User: The target is profilin-2-like isoform X1 from Gigantopelta aegis, and the binder is a 67-residue minibinder.

Target sequence: MLMLQMAKYKIKTNNKNSDAVVNPTVTWDDYIYDVLISSGNGGYVSKAGIYNTDGQKWAASEDLDIHSSEIRDIVAAFDDCSKIRKTGIRLGCRVFTLTRITDRRVLVGRESKSGAGVVAFRCESCVVLGVCEEGASQAGCYTMVMKLGDYLTDMGY

Starting binder: PRPRYTDDEVIELMEQLVPRASRRRFRRLYRRYRRAQRAGDAAGVRRTALRQLRLYFTSLTEAELRQ

Structure prediction before any mutation:
Amino acid sequence: MLMLQMAKYKIKTNNKNSDAVVNPTVTWDDYIYDVLISSGNGGYVSKAGIYNTDGQKWAASEDLDIHSSEIRDIVAAFDDCSKIRKTGIRLGCRVFTLTRITDRRVLVGRESKSGAGVVAFRCESCVVLGVCEEGASQAGCYTMVMKLGDYLTDMGY
Amino acid sequence: PRPRYTDDEVIELMEQLVPRASRRRFRRLYRRYRRAQRAGDAAGVRRTALRQLRLYFTSLTEAELRQ
């Protein structure tokens, strides 16, 4: 927190007009496959996606088919979770019971039939979503989604 | 969506935030990243940027998930 703010301050004070040549960028797919789903990070997350707060997909793994309205319901839950607590977190054909929601930043759900978990982290302009299947570490999935969410928040998302 | 920071700025920020135990490895990757940039090696720039990203998150995850 404080160290991150100090680092941002250093960047701002040294910032120049960036008319420079476009550098190759890390893509949104890279965050999905190299950060969240990567076996180098323990393999805890089996499916993942990043969406704007209107539900438009920035990137998602191939097996994650989520409607924009389902993302909007997740975003709305951070203001008032009464609906999602009653109906559950719907992700396509799957429904996860809400088990935790904290301070407008992260919610956690569990699919009772499979034991699968879901974690969603709300940034200012996007949502980071991760699914861990039965047998994978739910704590590991939570940690990965939290770390990417914190990172993106610090980057201005 | 356009990120708020350039790739160079992000990598510099990551160096300040990575755990101390990983800073030497991160600096080595950063030097390779800069060498690839100067050489005009776009594939090398991308490859080293991705390795720095992975190292950043792996270092944080290992520290937090250890029991």

What site does the binder occupy?

Advisor: It starts with its third helix against a largely hydrophobic patch formed by target Y31, V35, M144, L148 and Y151, with the charged D30, D34 and K147 nearby. Its first helix and N-terminal loop lie around target M155. Every structure and every effect on binding here comes from computational prediction, not measurement.

User: Each trial swaps binder residues in the working design, meaning the best so far, and is compared with it. What does R4K/L50Y do?

Advisor: The modelled interface deteriorates sharply. Beforehand, binder R4 in the N-terminal loop rests on target M155 and G156, and L50 in helix 3 meets target D30. The variant cannot be placed reliably. Tyrosine may crowd the aspartate, but the two swaps are not separated.

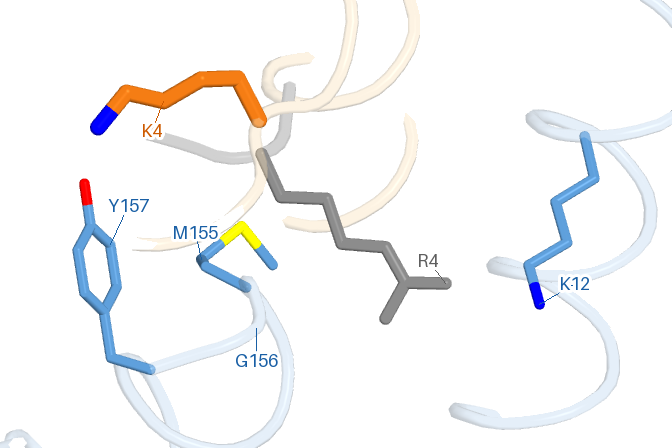
R4K beside target K12, M155, G156 and Y157, with the old side chain gray, the new one orange and target residues blue. Here and below, any dashes link polar atoms that lie close in one sampled model; the text counts only contacts that most of the models share.

User: What about R46P?

Advisor: It causes a large deterioration, leaving no dependable pose. Binder R46 forms a salt bridge with target D30. Proline removes that charge and lacks the backbone NH that helices use for hydrogen bonding, so it may also distort helix 3.

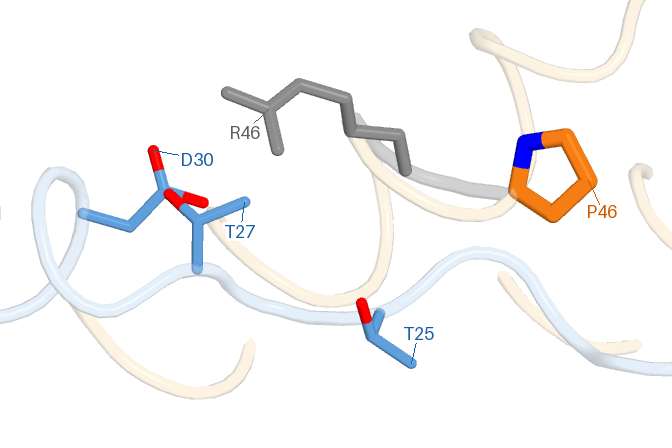
R46P near target T25, T27 and D30.

User: And R2E/M14I?

Advisor: The modelled interface holds about level, so neither swap is kept. Binder position 2 only grazes the target either way. In helix 1, M14 lies against target Y151, whereas I14 merely brushes target L2. The pose shifts, and contacts gained elsewhere seem to offset those lost.

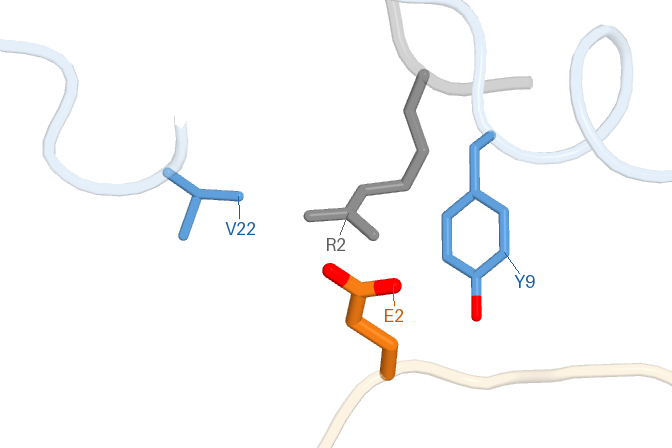
R2E with target Y9 and V22.

User: How does L13R/A49L fare?

Advisor: The modelled interface improves greatly, and this becomes the working design. In helix 3, A49 hardly reaches target V26, while L49 packs against both T25 and V26. In helix 1, R13 gives up leucine's contacts with target A7 and M155 and just reaches D154. The pose shifts, bringing binder L53 onto target V26 and binder L60 onto target K147. Leucine plausibly fills a gap, though this trial cannot divide the credit.

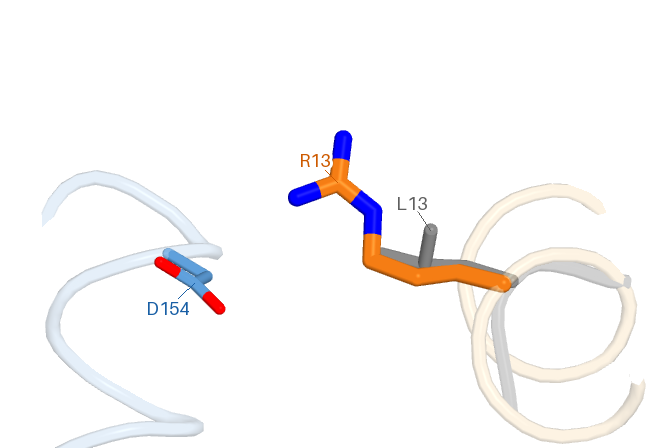
L13R beside target D154.

User: What happens with F57Y/L60M?

Advisor: The modelled interface deteriorates badly. Both positions are in helix 3, where F57 nestles among target V35, K147, L148 and Y151, and L60 leans on target K147. No reliable pose remains. Burying a hydroxyl in that greasy pocket could be costly, although the methionine may contribute.

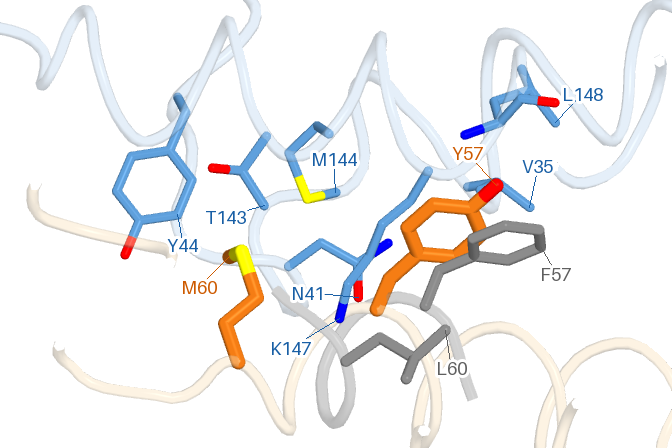
F57Y/L60M among target V35, M144, K147 and L148.

User: And Y33P/V45Q?

Advisor: A steep deterioration follows, and the binder's placement becomes uncertain. Binder Y33 in helix 2 has no lasting target contact, and V45 in helix 3 only skims target T25. With so little contact to lose, a proline disrupting the binder's own fold is a reasonable guess.

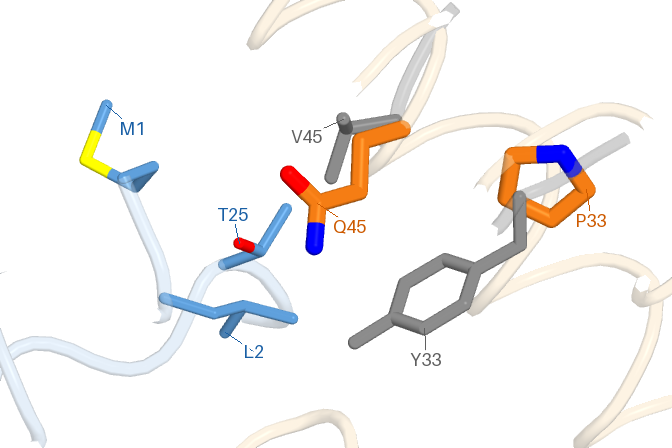
Y33P/V45Q with target M1, L2 and T25.

User: What does Q37R do?

Advisor: It makes the modelled interface deteriorate markedly. Binder Q37 in helix 2 makes no consistent contact, and R37 scarcely reaches target M1. Yet the pose moves: binder Y5 leaves target M155 for D154, and binder D7 loses its hydrogen bond to the backbone of target T25. The local contacts do not explain the move.

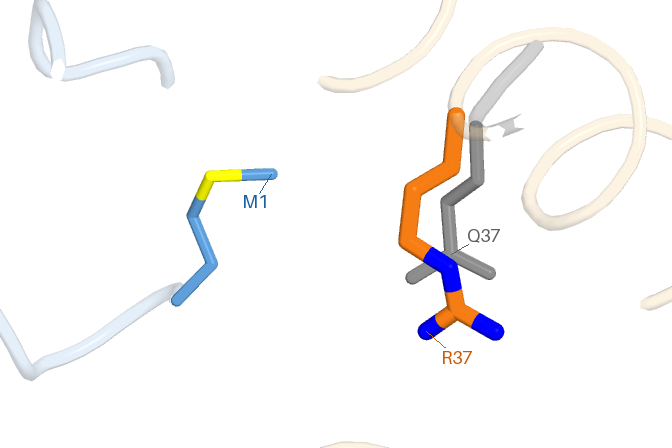
Q37R near target M1.

User: How about P1N?

Advisor: The modelled interface improves, and N1 joins the working design. Binder P1 has no stable contact, and N1 only brushes target A20, but the pose shifts. Binder P3 now sits on target N23, and binder R4 and Y5 pair backbone to backbone with target V22. Replacing the rigid proline may let the loop settle along this stretch.

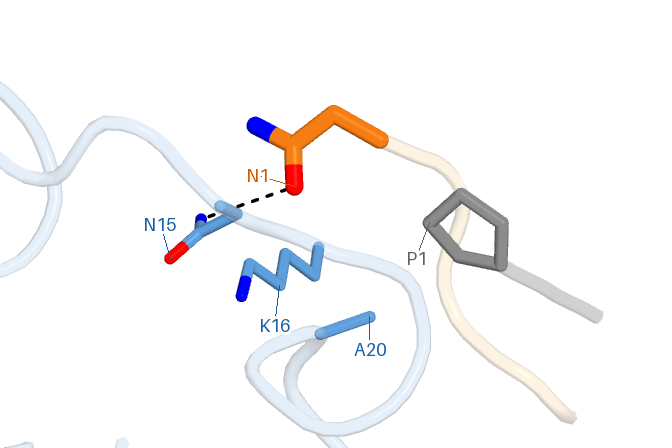
P1N with target N15, K16 and A20.

User: What comes of R2T/R4K?

Advisor: Here the modelled interface deteriorates. Besides pairing with target V22, binder R4 hydrogen-bonds to the backbone of target G156 and lies against Y157. K4 only grazes target M155 and G156, while T2 loses a faint contact with target A20. The loop appears less well anchored.

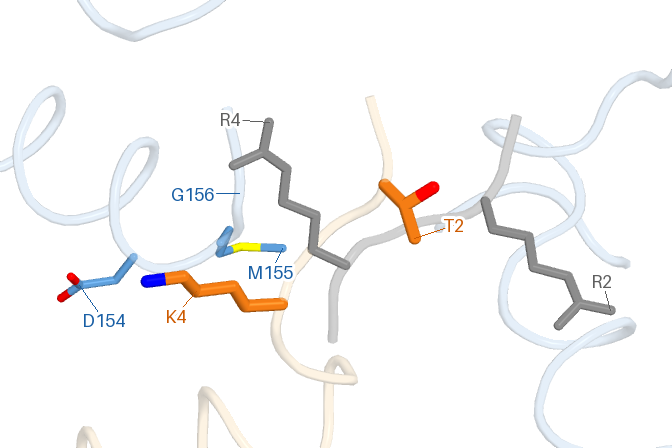
R2T/R4K near target D154, M155 and G156.

User: And R4K/A21G?

Advisor: The deterioration is large. Binder K4 still rests on target Y157 but lacks arginine's hydrogen bonds to target V22 and G156. Binder position 21, in a loop, has no persistent target contact before or after. The missing bonds may matter, as may glycine's added flexibility.

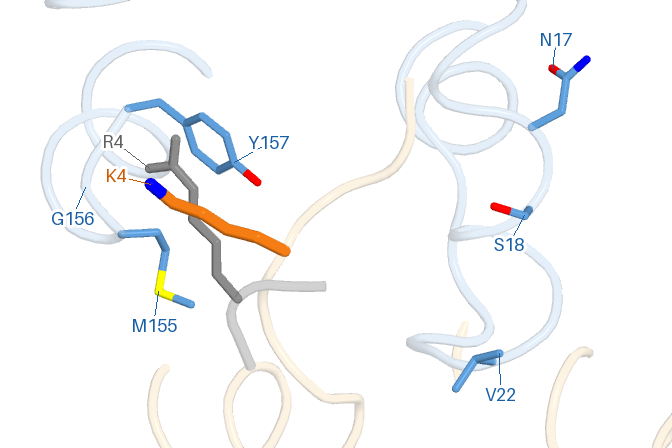
R4K beside target V22, G156 and Y157.

User: What about P3N/R4S/R54L/F57E?

Advisor: The modelled interface deteriorates severely, with the binder in a different pose. N3 and S4 lose the loop's hold around target V22. L54 trades a salt bridge with target D34 for contacts with Y31, V35 and Y151. E57 leaves target V35 and L148 and pairs with target K8. A carboxylate probably suits phenylalanine's pocket poorly, but several anchors change together.

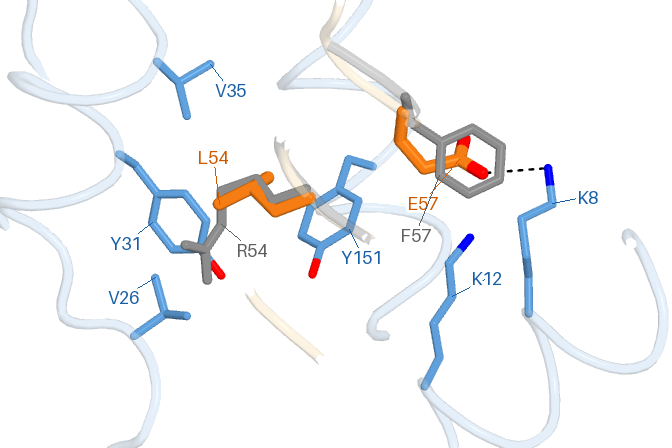
R54L/F57E with target K8, Y31, V35 and Y151.

User: How does T61D fare?

Advisor: This swap alone makes the modelled interface deteriorate heavily. Binder T61 in helix 3 sits against target Y44, T143 and M144, and with aspartate no trustworthy pose emerges. The likely cost is stripping water from a charge in a fairly nonpolar spot.

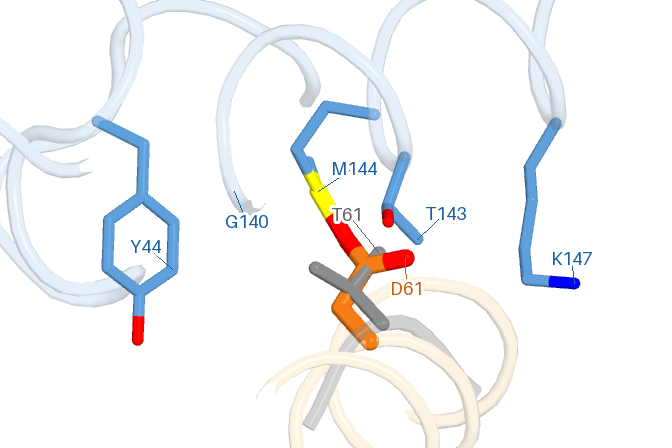
T61D among target Y44, T143, M144 and K147.

User: And L60I?

Advisor: The modelled interface deteriorates. Either side chain touches target K147, but the pose shifts, and the binder's distant N-terminal loop loses contacts with target V22, N23 and P24. Isoleucine branches closer to the backbone and might alter how helix 3 sits, though the link is unclear.

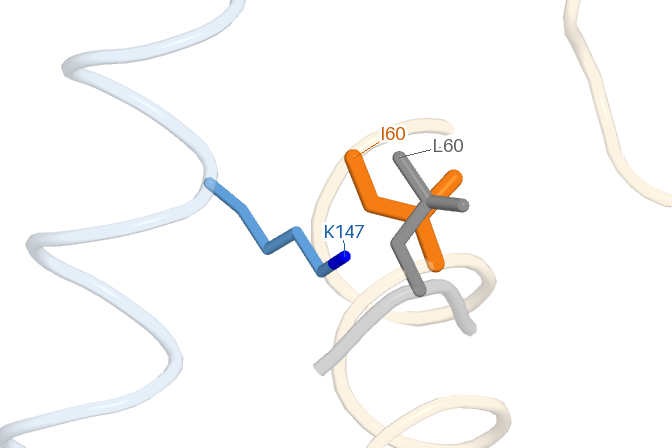
L60I beside target K147.

User: What does M14A/E64S do?

Advisor: It brings a major deterioration. A14 loses methionine's contact with target Y151. In helix 3, E64 lies on target T143 and forms a salt bridge with K147, whereas S64 hardly reaches either. Both replacements seem too short, and serine also lacks the complementary charge.

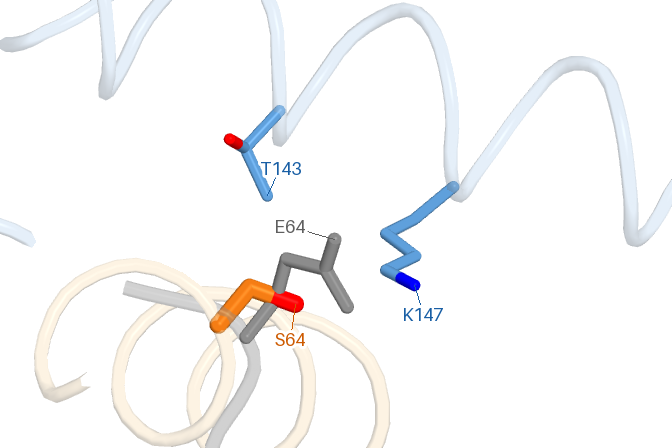
E64S with target T143 and K147.

User: How about L49D/L65Y?

Advisor: The modelled interface deteriorates drastically, with no credible placement left. Binder L49 covers target T25 and V26, while L65, near the end of helix 3, fits against target Y44, A139 and G140. Aspartate would put charge against a valine and tyrosine may be too bulky, so either could be responsible.

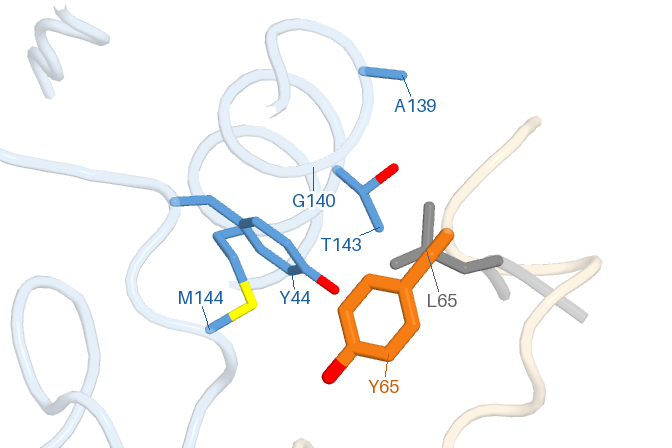
L65Y near target Y44, A139 and G140.

User: And V45A/L53I/R54M/L65F?

Advisor: The pose shifts and the modelled interface deteriorates strongly. A45 still skims target T25, and I53 keeps target V26 while adding Y151. M54 touches target V35 and N41 but forfeits the D34 salt bridge, and F65 loses leucine's seat by target Y44. Those losses are plausible causes, though neither is isolated.

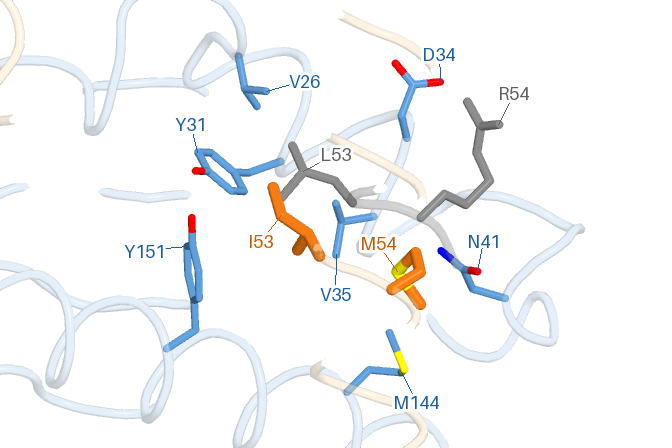
L53I/R54M with target V26, D34, V35, N41 and Y151.

User: What happens with R4K/A21G/R23K/T61V?

Advisor: The modelled interface improves, and all four swaps enter the working design. V61 keeps threonine's contacts with target Y44, T143 and M144 and adds K147. K4 loses arginine's bond to target G156 but stays on Y157, pairs with the backbone of target V21 and V22, and bonds to that of N15. Binder N1 gains a hydrogen bond to target N17. Neither binder G21 nor K23, in helix 2, steadily touches the target.

Since R4K/A21G alone does far worse, the difference lies with R23K/T61V in this combination. Valine is the likelier contributor, keeping threonine's shape while replacing its hydroxyl with a methyl.

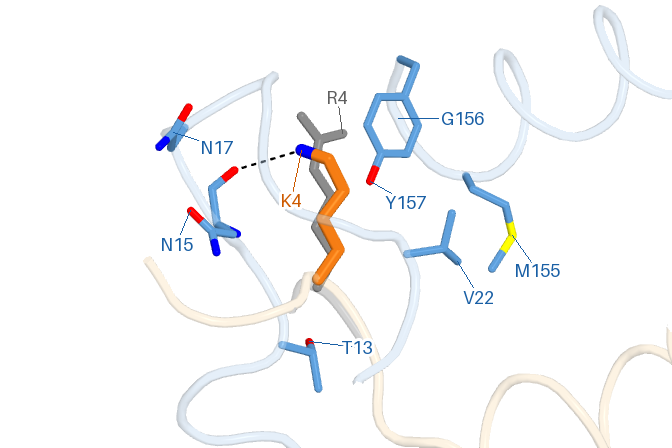
R4K among target N15, N17, V22 and Y157.

User: What about P3K/L53V/R54K/Y56I?

Advisor: That set makes the modelled interface deteriorate. K3 loses proline's contacts with target V21, N23 and P24, and binder K4's backbone pairing goes too. In helix 3, V53 only grazes target Y31 and V35, where leucine fits closely. K54 bonds to target S38 but lacks the D34 salt bridge, and I56 loses a light touch on target Y151. These losses probably add up.

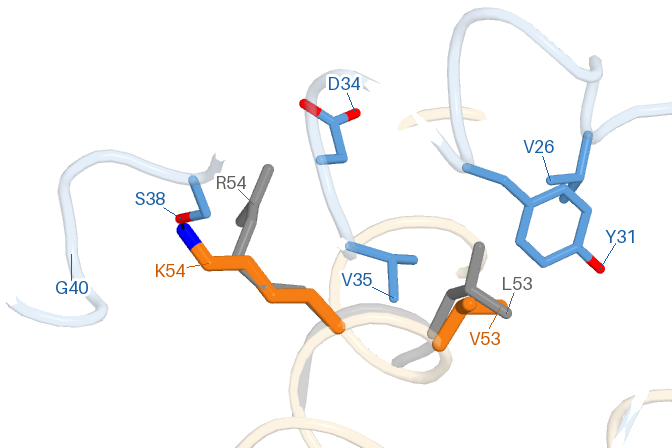
L53V/R54K near target Y31, D34, V35 and S38.

User: And P3S/D8N?

Advisor: The modelled interface deteriorates. S3 leaves proline's place on target V21, N23 and P24 and just brushes M155. As the pose shifts, binder N1 and K4 lose hydrogen bonds. Position 8 in helix 1 has no regular contact either way, which suggests that proline's shape at position 3 helps align the loop.

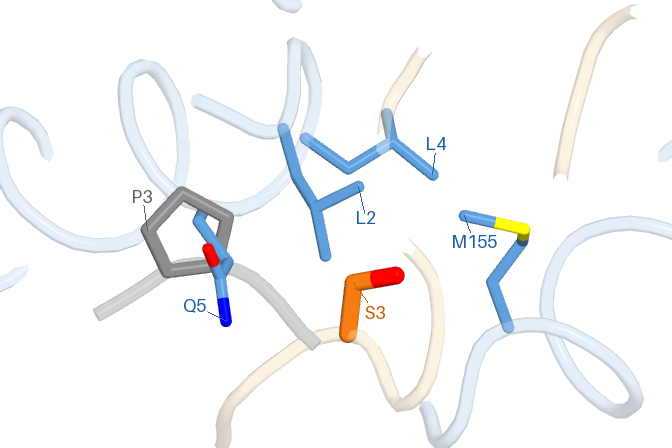
P3S with target L2, L4, Q5 and M155.

User: Which design is best overall?

Advisor: The one carrying P1N/R4K/L13R/A21G/R23K/A49L/T61V. Its modelled interface is greatly improved over the start and is predicted with confidence.

Final binder: NRPKYTDDEVIERMEQLVPRGSKRRFRRLYRRYRRAQRAGDAAGVRRTLLRQLRLYFTSLVEAELRQ

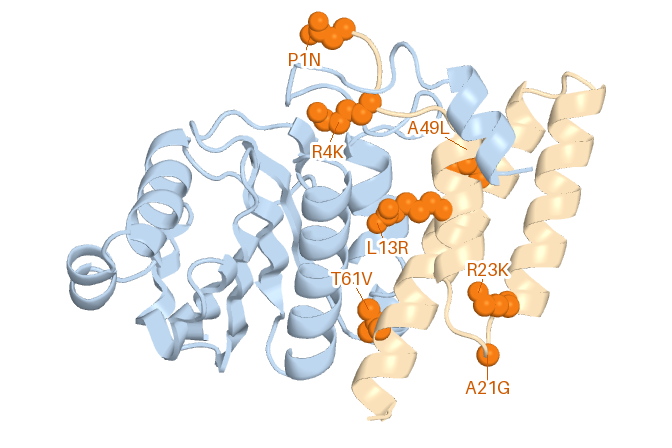
The final complex, with the target pale blue, the binder pale orange and side chains that differ from the start as orange spheres.

User: What does this target want from a binder?

Advisor: The predictions favor a closely fitting hydrophobic face on helix 3. That means leucine at 49 against target T25 and V26, leucine at 53 on target Y31 and V35, and phenylalanine at 57 among target V35, L148 and Y151. A small uncharged side chain at 61 and leucine at 65 sit by target Y44, with leucine preferred to isoleucine at 60.

Around that face, they favor long, complementary charged side chains: binder R46, R54 and R13 pair with target D30, D34 and D154 respectively, and binder E64 with target K147. They also favor an N-terminal loop that pairs with the backbone of target V22, with asparagine at 1 and proline at 3. Whether arginine or lysine suits position 4 depends on the accompanying swaps.

They disfavor acidic residues on the hydrophobic face, prolines within helices, aromatics at 65 and the loss of salt bridges, although much of that evidence comes from combined swaps.